Client: The target is a tail assembly chaperone from Queuovirinae, possibly a single domain of it: MEEFFTRQKACEGKKVPLYKPNGEPSEHWFKIRGVDSDQFKEAETAAKRKAIELAQIEDVKERAEAVRTTELACIAALVADWSFEQECTTDNVVNFLREAPQIADMVNRFAANRKSFFA

The starting minibinder is: SRDEIIDKIIESLEKVFNKNKGKSGEEILEKMVDKAEEIIDEFDDDPPFSALMIEAIVYAAELVKKAKQ

Folding the sequences together gives this model.
């Protein structure tokens, strides 16, 4: 029965090594939650509600920035912990992912792959 | 492709909007959001919440807002 329980494994998360932009390995890692995690589902709900509010922003550039920040906050909910010295808070993760979009892409891909959490 | 998914979402949201004229803005928006989620799930291979879904909701809310002005 439990061999089908993706929610529990998604909440536990899994350490994933980070690679430098040039492809070389680094000493750093993220602990990434899966898409079935409670933390991600809560973030997803909050992001949907926030998106409705963003429609009130008339300035196109301002709205696009707010949409990106909202997306990054949702991705940041997948990051349970990291190896960096800074505290792993939503704000700190969002700021990191804004400057490292390739890592945001990796987090998304890893979290969506349920198989990765059953090793 | 992403462009094809975007086009399908826009077309489908406009259909839902037009089919539900006369209902409350909140009801129309809820139906449009449900439709966008359905389409994105069809084309995505178990992905996390995406910018595509956020943009779809923004578009839907804009459409409802303009219609109620």
């Amino acid at each position: 029965m439990e061999e089908f329980f993706t929610r529990q494994k998604a909440c536990e998360g899994k350490k994933v090594p980070l690679y430098k932009p040039n492809g070389e390995p680094s000493e750093h890692w993220f602990k990434i939650r899966g898409v079935d995690s409670d933390q991600f589902k809560e973030a997803e709900t909050a992001a949907k509600r926030k998106a409705i509010e963003l429609a009130q922003i008339e300035d196109v550039k301002e709205r696009a920035e707010a949409v990106r920040t909202t997306e990054l906050a949702c991705i940041a909910a997948l990051v349970a912990d990291w190896s960096f010295e800074q505290e792993c808070t939503t704000d700190n993760v969002v700021n990191f992912l804004r400057e490292a979009p390739q890592i945001a892409d990796m987090v998304n891909r890893f979290a969506a792959n349920r198989k990765s959490f059953f090793a | 492709s992403r462009d094809e998914i975007i086009d399908k979402i826009i077309e489908s949201l406009e259909k839902v909007f037009n089919k539900n004229k006369g209902k409350s803005g909140e009801e129309i928006l809820e139906k449009m959001v449900d439709k966008a989620e359905e389409i994105i799930d069809e084309f995505d291979d178990d992905p996390p919440f995406s910018a595509l879904m956020i943009e779809a909701i923004v578009y839907a809310a804009e459409l409802v807002k303009k219609a109620k002005q």

Consultant: All structures here are computed, so every effect on binding is a prediction, not a measurement.

Client: The first round edits the binder from E to Q at position 62, in helix 3, where the glutamate forms a salt bridge with target R63. What does that do to the strength of the complex?

Consultant: It is predicted to strengthen it, and this becomes the template, the best design so far and the base for further edits. Q62 packs against target A55 and R63, while binder F49 shifts from target E44, A47 and K48 toward I75. A neutral side chain may suit this partly nonpolar spot.

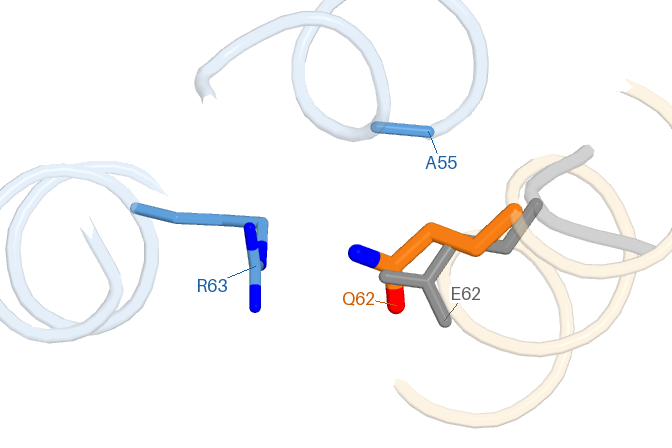
E to Q at position 62 beside target A55 and R63, with the old side chain gray, the new one orange and target residues blue. Here and below, any dashes link polar atoms that lie close in one sampled model; the text follows the consensus of the predictions, so the two can differ.

Client: Next come P to F at position 48 and I to L at position 54. The loop proline touches target V35 and A112; the helix 3 isoleucine touches A47, K48 and E71. Gain, loss, or wash?

Consultant: A predicted loss. F48 finds no stable contact, binder F49 leaves target F40, C74 and I75, and L54 trades target K48 for T70. The loop may be dislodged, though either edit could be responsible.

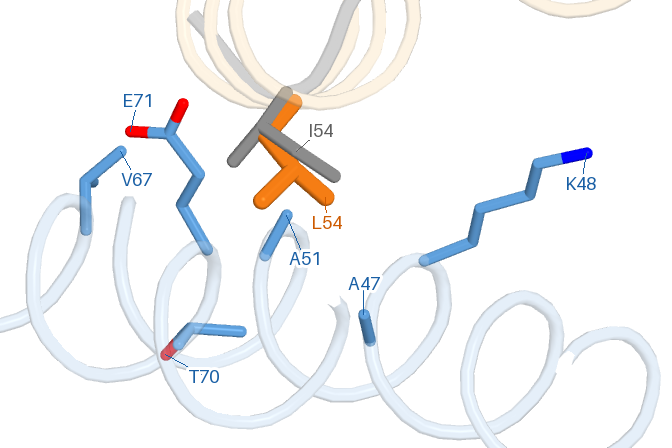
I to L at position 54, with target A47, K48, V67, T70 and E71.

Client: Take A to I at position 61, in helix 3. The alanine only grazes target I52 and A55. Beneficial, detrimental, or neutral?

Consultant: Highly detrimental in the prediction, which yields no reliable pose. Perhaps the helices sit too close here for a branched side chain.

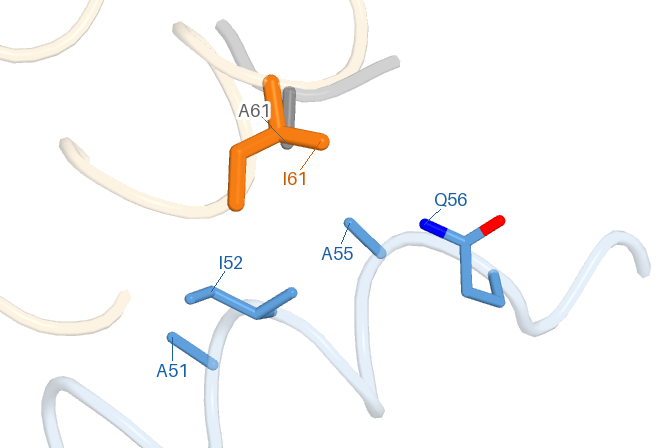
A to I at position 61, with target A51, I52, A55 and Q56.

Client: What happens with I to L at position 54 plus Q to E at position 62? The isoleucine meets target A47, K48 and E71, and the glutamine meets A55 and R63.

Consultant: The modelled complex weakens. L54 exchanges target K48 for V67 and T70, and E62 restores the salt bridge to R63. Glutamate has already fared worse than glutamine there, so leucine need not be the cause.

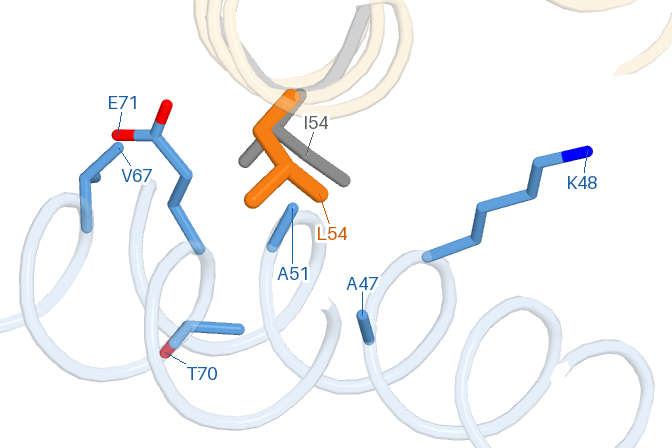
I to L at position 54, near target A47, V67, T70 and E71.

Client: Now D to N at position 46 and F to V at position 49, both in the loop. The aspartate brushes target A112. The phenylalanine packs against F40, E71, C74 and I75, with a backbone hydrogen bond to N108. Gain, loss, or wash?

Consultant: A computed gain, and both edits enter the template. N46 has no lasting contact. V49 keeps those interactions and also packs against target N108. Binder P48 reaches target F40, and binder I54 moves from A47 and K48 to V67 and T70. Valine may seat the loop better, but removing the aspartate's charge could also matter.

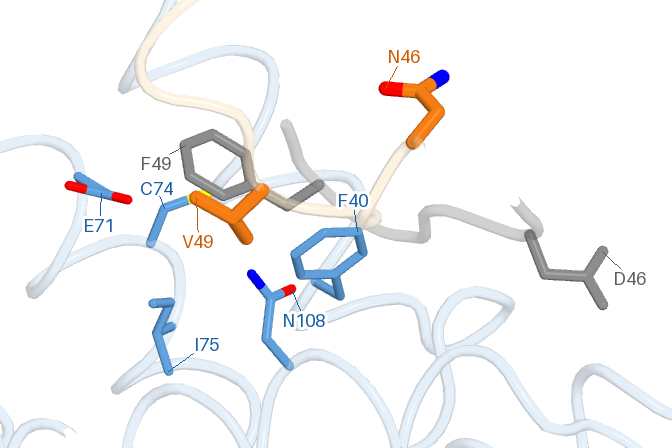
F to V at position 49 and D to N at position 46, with target F40, E71, C74, I75 and N108.

Client: On this template, how would you label P to F at position 48 with I to L at position 54? The proline now contacts target V35, F40, N108 and A112, and the isoleucine V67, T70 and E71.

Consultant: Very detrimental, as modelled. F48 merely skims target N108, L54 swaps V67 for A47, and binder V49 loses F40, E71 and C74. Again the loop appears to be unseated.

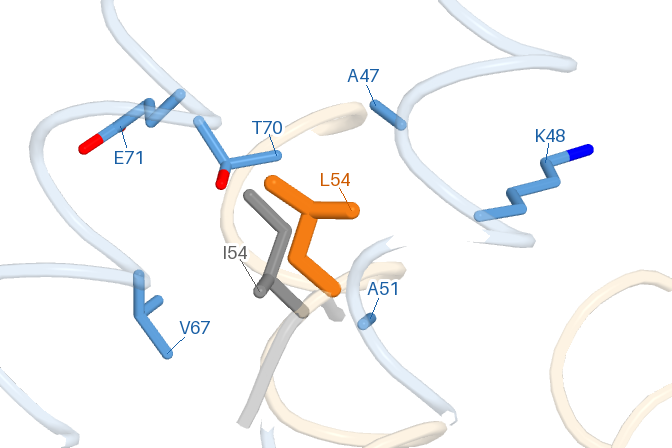
I to L at position 54, among target A47, V67, T70 and E71.

Client: Consider E to F at position 37 and K to L at position 65. The helix 2 glutamate forms a salt bridge with target K48; the helix 3 lysine lightly touches A55 and Q56. How does the complex respond?

Consultant: It is expected to weaken. F37 rests against target K48 and L65 against A55, while binder I57 loses target I52. A ring cannot balance lysine's charge, so I suspect the missing salt bridge, though the edits come together.

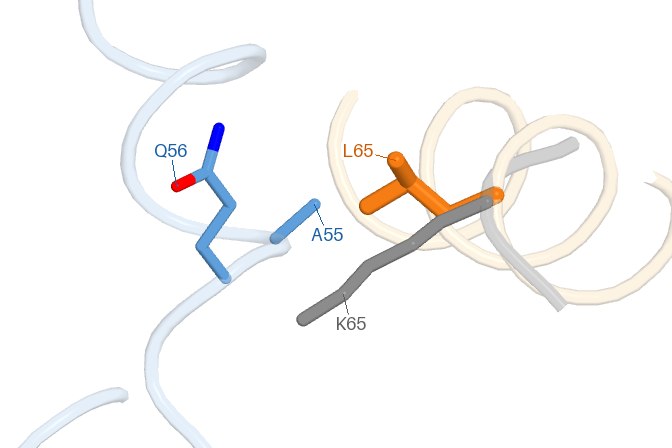
K to L at position 65, with target A55 and Q56.

Client: Quick check on S to I at position 50, a loop serine with no consistent target contact: gain, loss, or wash?

Consultant: A large predicted loss. I50 reaches target E44 and C74, but binder P48 and V49 both leave F40, and binder E55 approaches the like-charged target E71. The added bulk seems to displace more useful packing.

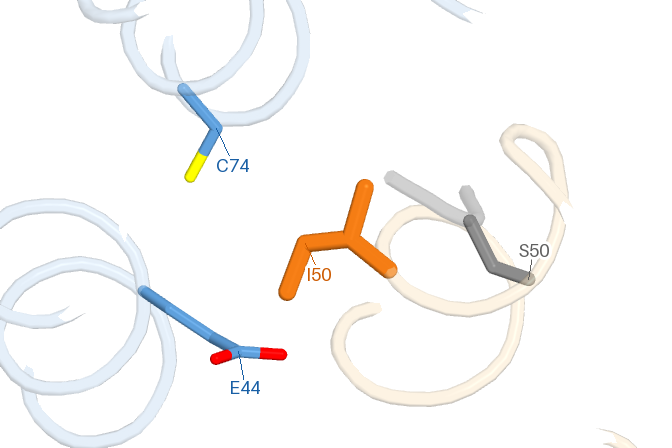
S to I at position 50, with target E44 and C74.

Client: Choose a label for P to L at position 48 with A to I at position 51. The proline sits against target V35, F40, N108 and A112; the helix 3 alanine hardly reaches E71.

Consultant: Detrimental, by prediction. The pose shifts: I51 packs against target E71 and I75, but L48 holds no steady contact and binder V49 loses F40, E71 and C74. That resembles the earlier proline replacements, suggesting the same problem.

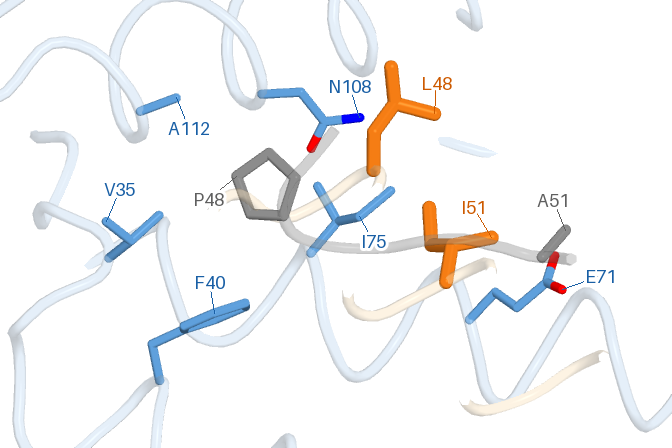
P to L at position 48 and A to I at position 51, with target V35, F40, E71, I75, N108 and A112.

Client: What about V to I at position 49 with V to R at position 58? V49 nestles among target F40, E71, C74, I75 and N108. V58, in helix 3, lies against target A51 and A55.

Consultant: The predicted complex weakens sharply, with no trustworthy pose to inspect. Both edits enlarge a packed valine, and arginine adds charge facing alanines, so either might fit poorly.

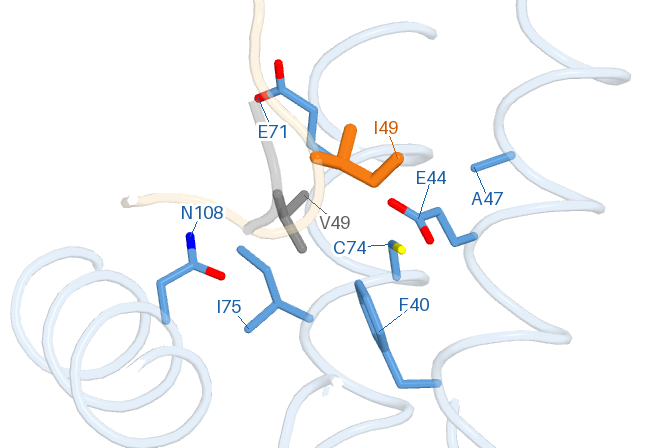
V to I at position 49, with target F40, E71, C74, I75 and N108.

Client: Then L to W at position 29, in helix 2, where leucine packs against target I52. Gain, loss, or wash?

Consultant: A heavy loss in the model. W29 still touches target I52, but binder I57 and A61 no longer do. The large ring probably crowds its neighbours off that shared patch.

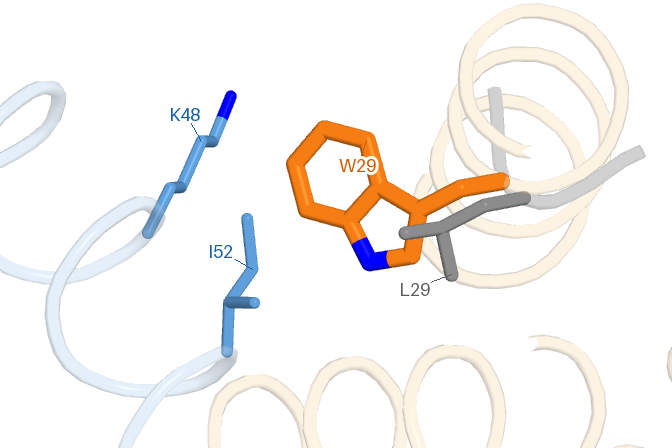
L to W at position 29, with target K48 and I52.

Client: How do you label P to I at position 48 with A to K at position 51? The proline contacts target V35, F40, N108 and A112, and the alanine grazes E71.

Consultant: Strongly detrimental, as computed. K51 packs against target E71, but I48 only brushes N108, and binder V49 again loses F40, E71 and C74. Losing proline could explain this, leaving lysine's own effect unclear.

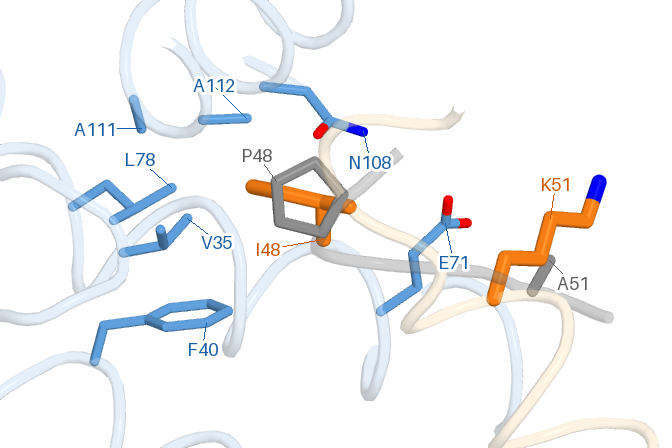
P to I at position 48 and A to K at position 51, with target V35, F40, E71, N108 and A112.

Client: What does V to I at position 49 do alongside V to I at position 58? The first valine packs around target F40, E71, C74, I75 and N108; the second meets target A51 and A55.

Consultant: It greatly weakens predicted binding. I49 keeps only target C74, losing even the backbone hydrogen bond to N108. I58 moves off target A51 to touch L54, A55 and R63. Position 49 may lack room for another carbon, though that edit isn't isolated.

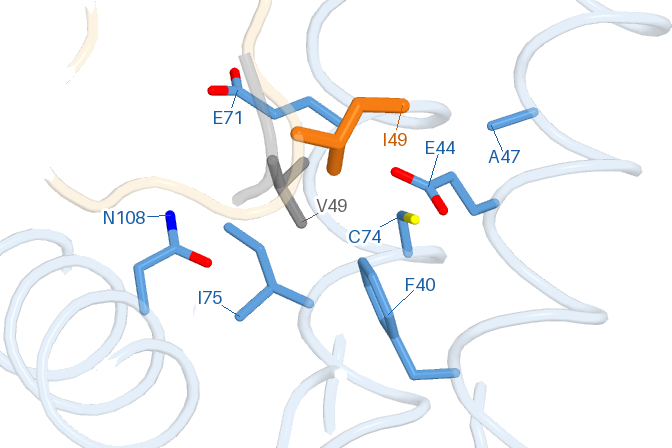
V to I at position 49, near target F40, E71, C74, I75 and N108.

Client: Next are E to R at position 55 and V to T at position 58, both in helix 3. The glutamate touches target V67, and the valine target A51 and A55. Gain, loss, or wash?

Consultant: A predicted wash, so the template stays. R55 scarcely touches target V67. T58 hydrogen-bonds to the backbone of target A51 and packs against L54 and R63. Threonine's valine-like size may make it tolerable, or the edits may offset each other.

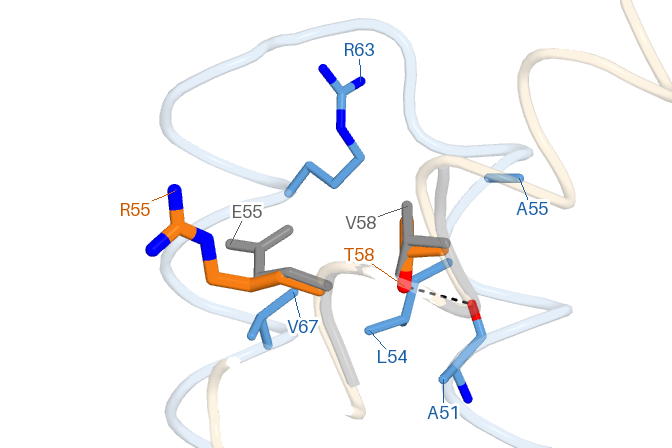
V to T at position 58 and E to R at position 55, with target A51, L54, A55, R63 and V67.

Client: And the label for P to F at position 48 alone, replacing the proline that meets target V35, F40, N108 and A112?

Consultant: Detrimental in the prediction. F48 has no stable partner, and binder V49 loses target F40, E71 and C74, despite a new hydrogen bond from binder S50 to target E44. This edit alone suffices to unseat the loop. Proline's compact ring and restricted backbone probably hold it in shape.

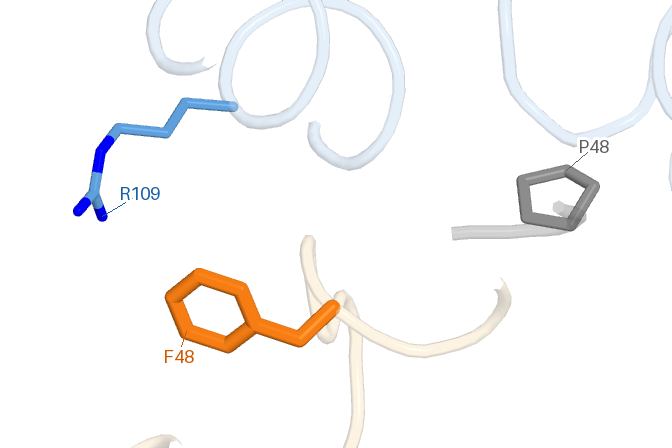
P to F at position 48 near target R109, with the old binder overlaid on the new pose.

Client: What does K to L at position 65 do by itself? The lysine makes glancing contact with target A55 and Q56.

Consultant: Nothing notable to predicted binding, and it isn't kept. L65 packs against target Q56. This points to E to F at position 37 as the likelier liability in their earlier pairing.

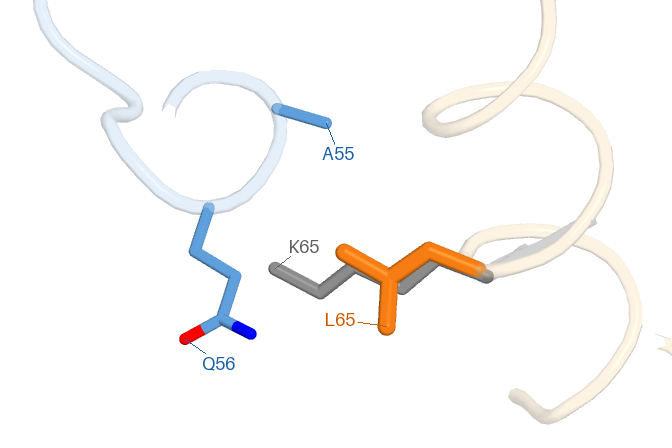
K to L at position 65, beside target A55 and Q56.

Client: Now A to R at position 51 with K to M at position 65. The alanine grazes target E71, and the lysine A55 and Q56. Gain, loss, or wash?

Consultant: A predicted gain, and both are kept. R51 forms a salt bridge with target E71 and packs against V67, although it lies near the positive R68. M65 packs against target A55 and Q56. With P48 in place, arginine's reach and charge plausibly help, but methionine may contribute too.

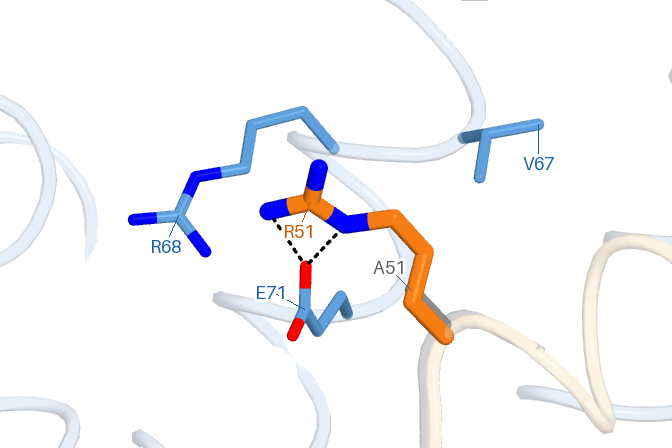
A to R at position 51, with target V67, R68 and E71.

Client: Which design is best overall?

Consultant: That one, carrying N46, V49, R51, Q62 and M65. It is predicted to bind far better than the start, with a confidently modelled interface: SRDEIIDKIIESLEKVFNKNKGKSGEEILEKMVDKAEEIIDEFDDNPPVSRLMIEAIVYAAQLVMKAKQ

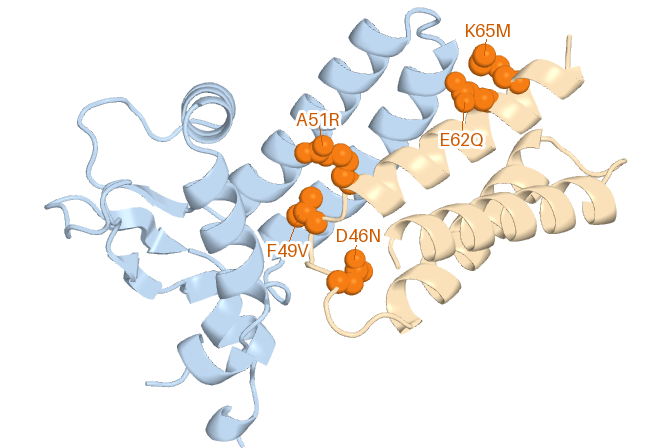
The whole final complex, with the target pale blue, the binder pale orange and side chains that differ from the start as orange spheres.

Client: So what does this target want from a binder?

Consultant: The predictions favor a compact loop: proline at 48 against target V35, F40, N108 and A112, valine at 49 against F40, E71, C74, I75 and N108, and a small residue at 50. They favor closely fitted nonpolar side chains along the helices, with binder L29, I57 and A61 sharing target I52, binder I54 on V67 and T70, and something valine-sized at 58.

Around that core, they favor salt bridges from binder E37 to target K48 and binder R51 to target E71, plus neutral Q62 and M65 near target A55, though R51 and M65 are only seen together. Avoid replacing P48, adding bulk at 29, 50 or 61, and probably enlarging V49 or giving up E37.